Substitutions in a nanobody designed against a putative pterin-4-alpha-carbinolamine dehydratase

The target is a putative pterin-4-alpha-carbinolamine dehydratase from Gammaproteobacteria.

Target sequence: MESLSTDNIASQLNQHPEWRTESGQLARDIQFPDFTAAWRFMNYVADVAEQQDHHPNWYNVYGTVQIRLSTHDANGLTDRDFKLAASIDHYLSNEEYANLPPTPFNG

Starting nanobody, numbered sequentially along the chain: QLQLVESGGGLVQPGGSLRLSCAASGFIEDVVFMAWVRQPHGKGLEYIAQISVILGRTYYSDSVKGRFTISRDNAKNTLYLQMNSLKPEDTAMYYCAKSDIPGGGYYDYKGQGTQVTVSS

Predicted starting complex, target first:
């Protein structure tokens, strides 16, 4: 698997403004109000990571979660890193709306 | 495209049990969570239970916790809801759905549902 070019990475980062590059990795740091919130988030990421067969390097202390993404086999960043980043963004952007009623299906 | 077909509903007395099934077919490779939701007549949809497809983590609403059990048979791509100690307030149309966030979010249900009626 071949890593993305510098130009391609810059282009994709524009679509993911909460992420940055750091030491060749995609990086996002999240602060939750307590461990329960952080743990709920980490469980979501675990389920998504297993589905995508792509896992983060991450660190957690209490409410702090630091995420780092890269593709080891490509020795750099790939589309898989941005796919996982998008799933993480989805959770974080919709956390406050988790209790909204489902949209009815018209069959 | 993902197709979901619910079955197993029916008329049951209070305290009884039913087992709902949801056969999933079609495009399932993006599905992270599957869920059961219900709609009592004339009311909005209510989240019931949810399971993550690969890790098998289960989540329940407070209204059914301890009485209902969600499970999945990976080989058959079939989602189940075992409903015990049924009450009249469990009367509703039940749907299975894919979902994107545990315990909430948006539910994409596509089937006709299966009716559960609990009355004496």
């Amino acid at each position: 698997m071949e890593s993305l070019s510098t130009d391609n990475i810059a282009s994709q980062l524009n679509q993911h403004p909460e992420w940055r590059t750091e030491s060749g990795q995609l990086a996002r740091d999240i602060q939750f109000p307590d461990f329960t919130a952080a743990w709920r988030f980490m469980n979501y990421v675990a389920d998504v990571a297993e589905q995508q067969d792509h896992h983060p390097n991450w660190y957690n202390v209490y409410g702090t979660v630091q995420i780092r993404l890269s593709t080891h086999d490509a020795n750099g960043l790939t589309d898989r890193d941005f796919k996982l980043a998008a799933s993480i963004d989805h959770y974080l952007s919709n956390e406050e709306y988790a209790n909204l009623p489902p949209t009815p299906f018209n069959g | 495209q993902l197709q979901l077909v619910e079955s197993g509903g029916g008329l049951v007395q209070p305290g009884g049990s039913l087992r709902l099934s949801c056969a999933a077919s079609g495009f399932i490779e993006d599905v992270v969570f599957m869920a059961w939701v219900r709609q009592p007549h004339g009311k909005g949809l209510e989240y019931i239970a949810q399971i993550s497809v690969i890790l098998g983590r289960t989540y329940y609403s407070d209204s059914v916790k301890g009485r209902f059990t969600i499970s999945r048979d990976n080989a058959k791509n079939t989602l189940y809801l075992q409903m015990n100690s049924l009450k009249p307030e469990d009367t509703a149309m039940y749907y299975c759905a894919k979902s994107d966030i545990p315990g909430g979010g948006y539910y994409d249900y596509k089937g006709q549902g299966t009716q559960v009626t609990v009355s004496s």

All structures and changes in binding described here are computed predictions, not laboratory measurements.

1. In the starting design, the first baseline, binder Arg57 forms a salt bridge with target Asp47 and a hydrogen bond with target Asn43, while binder Pro102 rests on target Tyr44. Do R57K and P102I impair binding? Yes, predicted binding is severely impaired. The mutant cannot be placed reliably on the target. Lysine keeps the charge but may not reproduce arginine's hydrogen bonding, and losing proline may loosen its loop.

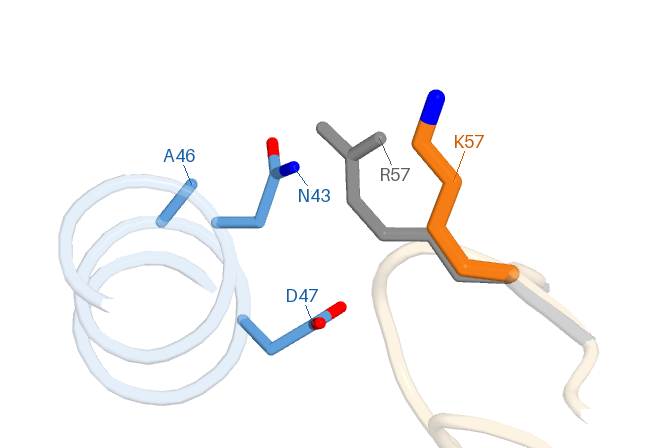
R57K laid onto the baseline pose, with the old side chain gray, the new one orange, and target Asn43, Ala46 and Asp47 blue. Each close-up shows one of several predicted models, with close polar atoms joined by dashes; only those that persist from model to model count as bonds in the text.

2. Binder Asp100 hydrogen-bonds to target His90, whereas binder Tyr107 and Tyr109 make no lasting contact. Do D100K, Y107F and Y109L make this a better binder? No, a far worse one is predicted, with no dependable binding position. Lysine cannot accept a hydrogen bond as aspartate can, a plausible cause, though the tyrosine substitutions may contribute.

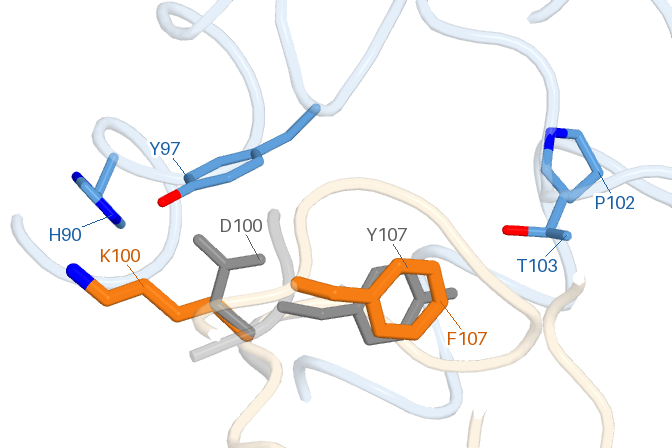
D100K and Y107F, with target His90, Tyr97, Pro102 and Thr103.

3. Binder Glu29 makes a backbone hydrogen bond with target Gln51. How would E29T change engagement with the target? It weakens predicted engagement, and the nanobody's placement becomes uncertain. The contacts do not explain this, since threonine offers the same backbone groups.

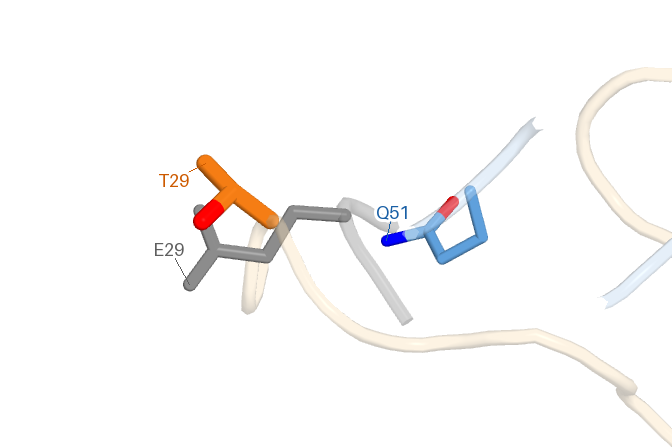
E29T, with target Gln51.

4. Binder Ile54 lies against target Glu50 and Gln51, and binder Asp100 bonds to target His90. Do I54A and D100P impair binding? Yes, binding is expected to suffer. No reliable arrangement emerges. Proline removes the group that bonds to the histidine and constrains the backbone, which may be the cost, but its effect cannot be separated from alanine's.

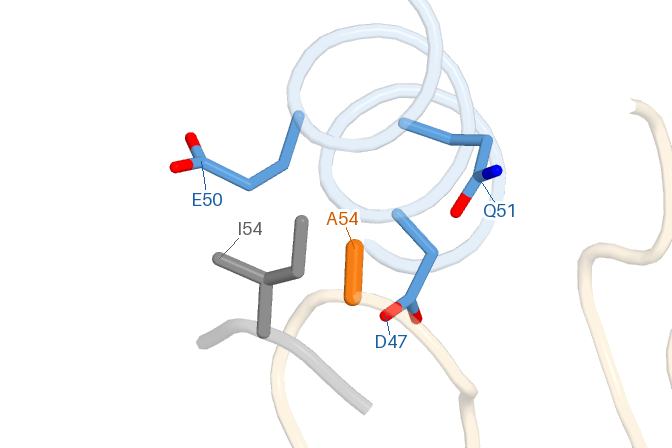
I54A, with target Asp47, Glu50 and Gln51.

5. Binder Arg57 holds target Asn43 and Asp47, binder Pro102 meets target Tyr44, and binder Tyr106 has no consistent partner. Do R57S, P102A and Y106T make this a better binder? No, it is predicted to be much worse. Its contacts are unresolved, but serine cannot form the salt bridge and alanine offers the target's ring less surface, so both could weaken the hold on this helix.

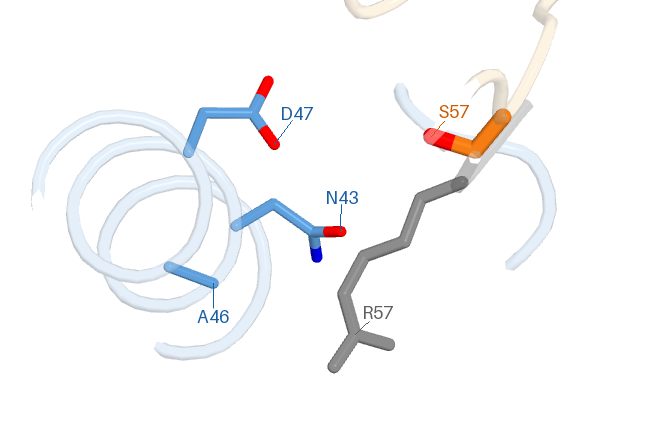
R57S, with target Asn43, Ala46 and Asp47.

6. Binder Ser52 hydrogen-bonds to target Asp47, the same carboxylate that pairs with binder Arg57. How would S52I and R57S change engagement? They greatly weaken modelled engagement, leaving no well-defined complex. A likely reason is that the aspartate loses both a hydroxyl partner and a countercharge, and faces a bulky nonpolar side chain instead.

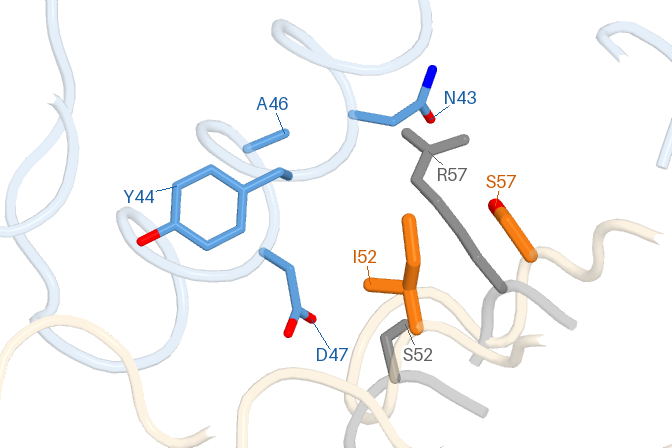
S52I and R57S, with target Asn43, Tyr44, Ala46 and Asp47.

7. Binder Ile54 contacts target Glu50 and Gln51, binder Asp100 engages target His90, and binder Gly105 has no regular contact. Do I54S, D100L and G105P impair binding? Yes, predicted binding is impaired, and where the mutant sits is unclear. Leucine's side chain cannot hydrogen-bond to the histidine, though reduced packing at 54 or a stiffer loop at 105 could also matter.

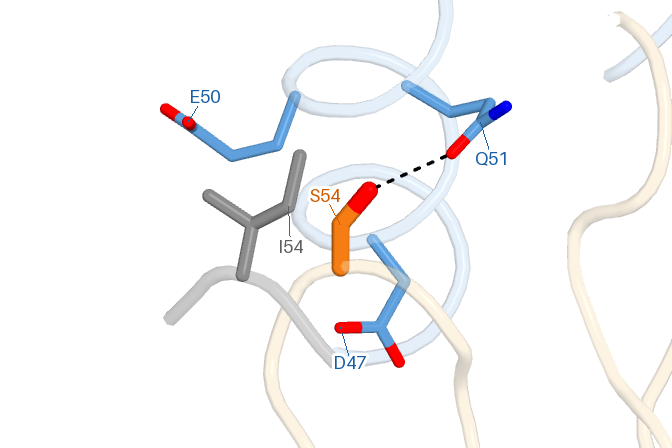
I54S, with target Asp47, Glu50 and Gln51.

8. Binder Arg57 bonds to target Asn43 and Asp47, while binder Tyr59 only grazes that aspartate. Do R57Y and Y59N make this a better binder? No, the prediction is a far worse one, without a trustworthy binding geometry. Tyrosine is large and can donate a hydrogen bond, but it lacks the positive charge that probably suits this spot.

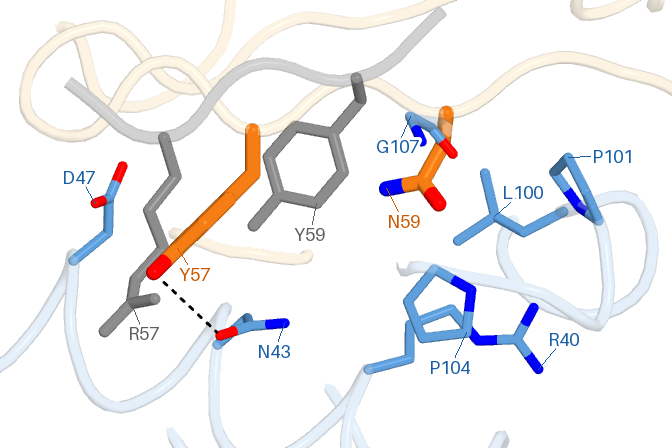
R57Y and Y59N, with target residues including Arg40, Asn43 and Asp47.

9. Binder Ile54 leans on target Glu50 and Gln51, binder Arg57 pairs with target Asp47, and binder Gly104 makes no persistent contact. How would I54N, R57Y and G104M change engagement? They weaken it in the prediction. No new contacts can be assigned with confidence. The missing salt bridge is again a suspect, although the contacts do not show why this drop is smaller than the previous mutant's.

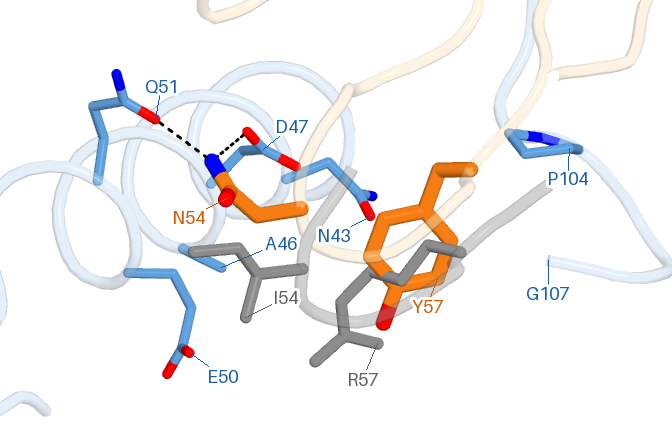
I54N and R57Y, with target residues including Asn43, Asp47, Glu50 and Gln51.

10. Binder Asp30 just brushes target Gln51, and binder Tyr109 has no stable partner on the target. Do D30Y and Y109F impair binding? Yes, computed binding falls sharply, and the mutant finds no convincing position. So little contact does not account for so large a loss, though a bulky ring at 30 might disturb its loop.

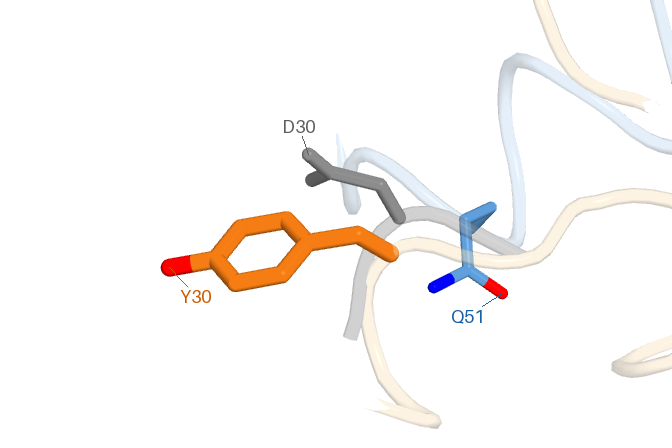
D30Y laid onto the baseline pose, with target Gln51.

11. Binder Tyr109 makes no sustained contact with the target. Does Y109I alone make this a better binder? No, it is predicted to be about the same. Isoleucine also stays out of the interface, suggesting that the ring is dispensable here. The starting design remains the baseline.

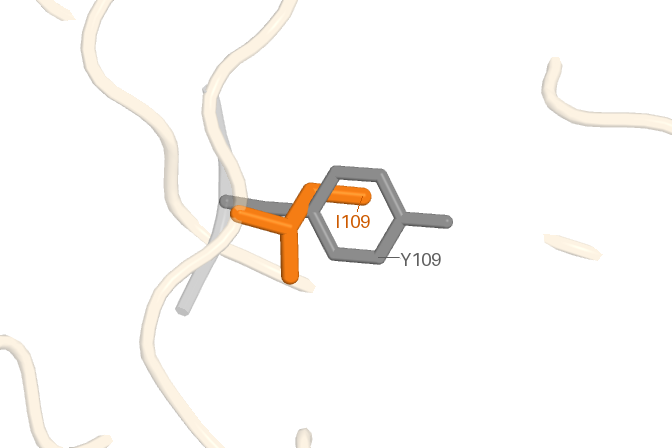
Y109I, with the baseline laid onto the mutant's pose and no target residue near enough to draw.

12. Binder Phe33 sits against target Tyr44 and Asp47, binder Ile54 meets target Glu50 and Gln51, and binder Gly104 lacks a regular partner. How would F33Y, I54A and G104P change engagement? They strengthen predicted engagement, and this mutant becomes the baseline. Tyr33 keeps the ring's contacts and adds a hydrogen bond to target Asp47, Ala54 retains isoleucine's partners, and Pro104 skims target Leu100. As the nanobody shifts, its Tyr59 also bonds to Asp47, while its Val32 and Leu55 give up some packing. Better hydrogen bonding to the carboxylate may explain the gain, but no substitution is tested alone.

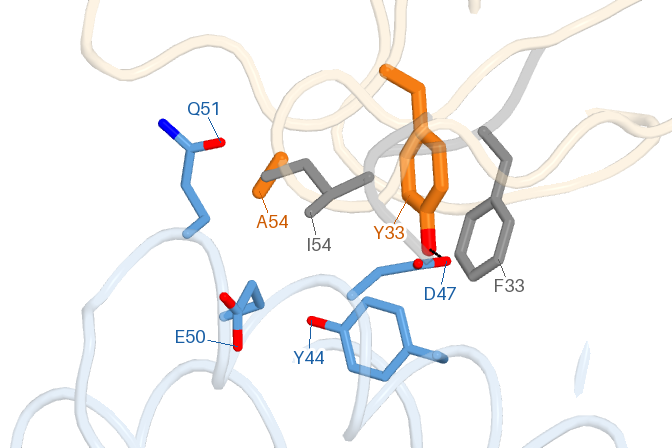
I54A and F33Y, with target Tyr44, Asp47, Glu50 and Gln51.

13. Binder Tyr59 now hydrogen-bonds to target Asp47. Does Y59Q impair binding? No, it improves predicted binding and is carried into the baseline. Gln59 makes no lasting target contact. The nanobody repositions, its Val31 gaining a backbone hydrogen bond with target Gln51 and its Arg57 losing the hydrogen bond to target Asn43. The benefit may come from this altered seating, which suggests that Asp47 does not need every available donor.

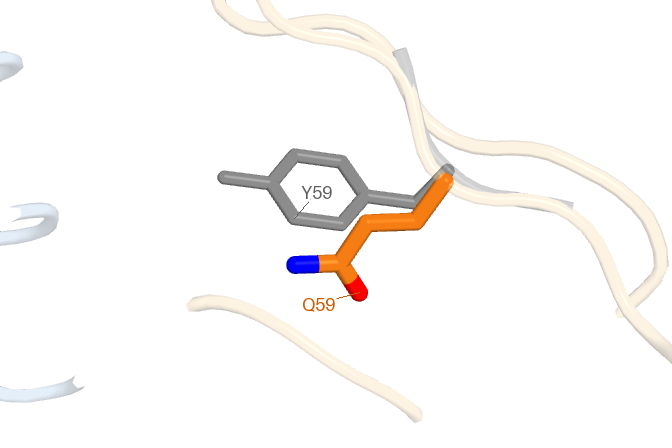
Y59Q, with the earlier binder laid onto the mutant's pose and no target residue within drawing range.

14. Binder Ile101 touches target His90 and Asn94, and binder Tyr106 only just reaches target Tyr97. Do I101Y and Y106F make this a better binder? No, a worse one is predicted, so neither is kept. In a shifted pose, Tyr101 hydrogen-bonds to the backbone and side chain of target His90 and lies against His90, Tyr91 and Asn94, while Phe106 meets target Asn94 and Tyr97. However, binder Asp100 loses its hydrogen bond to His90. The new tyrosine may displace a more valuable partner, though the hydroxyl removed at 106 could matter too.

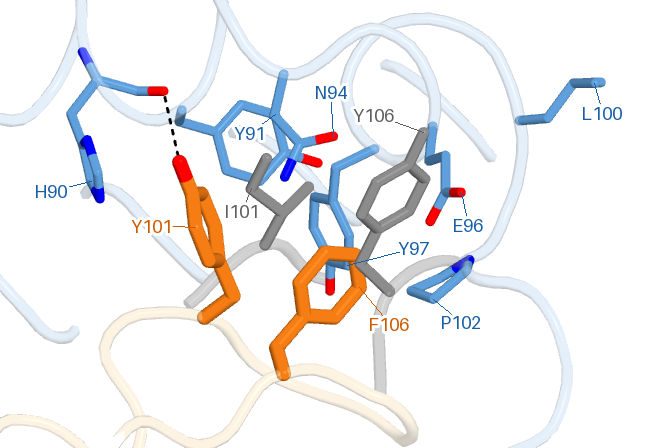
I101Y and Y106F, with target residues including His90, Tyr91, Asn94 and Tyr97.

15. Binder Ile101 still rests on target His90 and Asn94, with binder Tyr109 outside the interface. How would I101L and Y109D change engagement? They strengthen modelled engagement, and both join the baseline. The pose adjusts, and Leu101 reaches target Tyr44 and Tyr91 as well as His90 and Asn94, while Asp109 has no steady partner. Leucine branches farther from the backbone than isoleucine and may fit better among these aromatic rings, although an indirect effect of Asp109 remains possible.

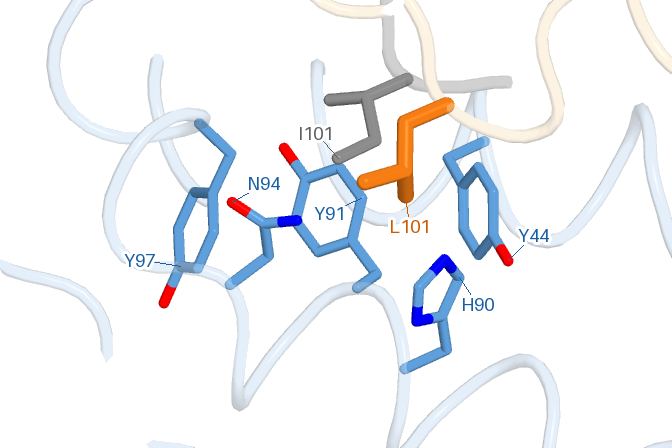
I101L, with target Tyr44, His90, Tyr91, Asn94 and Tyr97.

16. Binder Glu29 retains its backbone hydrogen bond with target Gln51. Does E29T impair binding of this baseline? No, predicted binding is left essentially intact, though the substitution is not kept. Thr29 makes the same backbone bond, while binder Tyr106 loses the hydrogen bond and packing it now has with target Asn94. The same substitution hurts in mutant 3, so its effect appears to depend on the rest of the interface.

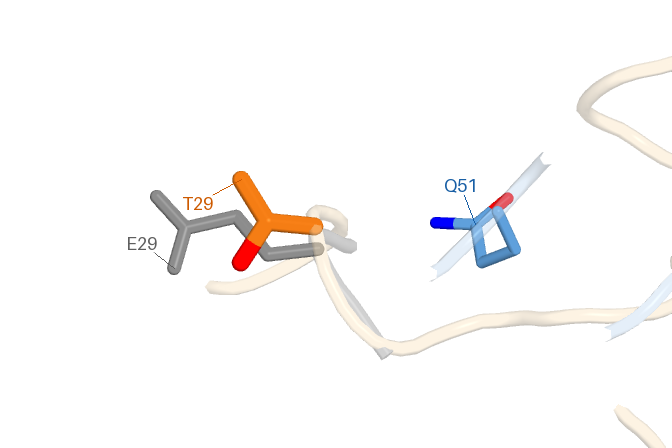
E29T, with target Gln51.

17. Binder Ser52 bonds to target Asp47, and binder Pro104 lightly touches target Leu100. Binder Tyr106 hydrogen-bonds to target Asn94 and lies across Asn94, Glu96 and Tyr97. Do S52H, P104N and Y106I make this a better binder? No, a much worse one is predicted, with no credible placement, and the baseline stands. Histidine may crowd the aspartate, as isoleucine may in mutant 6, but losing the ring at 106 or the rigidity at 104 could also be responsible.

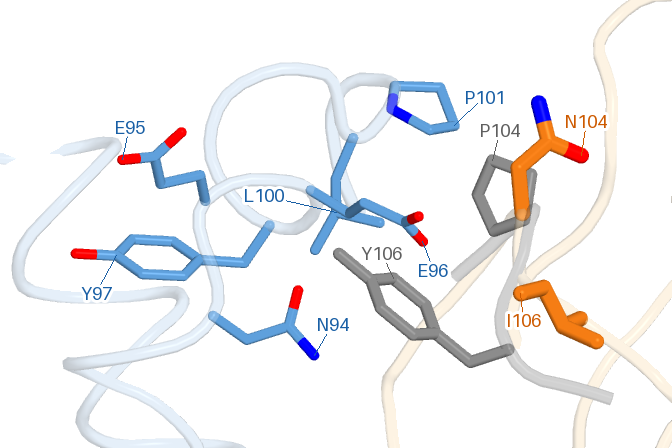
Y106I and P104N laid onto the baseline pose, with target residues including Asn94, Glu96, Tyr97 and Leu100.

The best design overall is mutant 15, which carries F33Y, I54A, Y59Q, I101L, G104P and Y109D. Its predicted binding is far better than the starting design's, and its interface is modelled with moderate confidence.

Its sequence: QLQLVESGGGLVQPGGSLRLSCAASGFIEDVVYMAWVRQPHGKGLEYIAQISVALGRTQYSDSVKGRFTISRDNAKNTLYLQMNSLKPEDTAMYYCAKSDLPGPGYYDDKGQGTQVTVSS

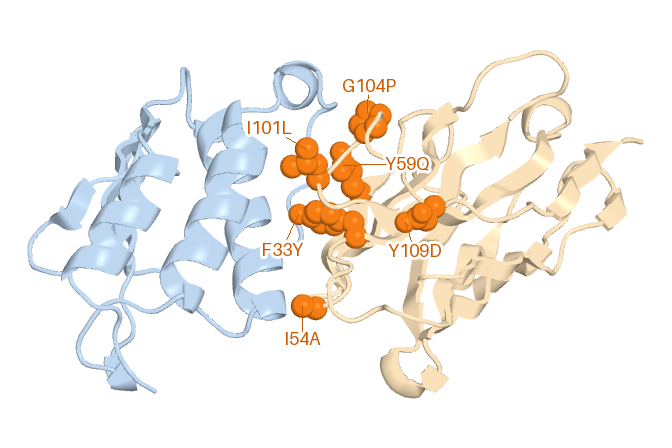
The whole final complex, with the target pale blue, the binder pale orange and the side chains that differ from the start as orange spheres.

What does this target want from a binder? The predictions favor a polar cluster around target Asp47: arginine at binder position 57 for the salt bridge and a hydrogen bond to target Asn43, a small hydroxyl-bearing serine at 52, and a tyrosine at 33 that also rests on target Tyr44. Every mutant that replaces Arg57 or Ser52 fares worse, though always alongside other substitutions. Along the same helix, the binder's nonpolar Val32, Ala54 and Leu55 supply packing, and its position 29 makes a backbone bond with target Gln51. At binder position 59, glutamine is favored over tyrosine despite making no steady contact.

On the patch from target His90 to Tyr97, the predictions favor aspartate at binder position 100 to hydrogen-bond with His90, leucine at 101 and proline at 102 against target Tyr44 and Tyr91, and tyrosine at 106 across target Asn94, Glu96 and Tyr97, although its bond to Asn94 seems expendable. Binder position 109 accepts both isoleucine and aspartate. On the evidence of combined substitutions, the predictions discourage replacing Arg57 even with lysine, adding bulk at 30 or 52, giving up Asp100 or Pro102, and placing a tyrosine at 101 that may compete for target His90.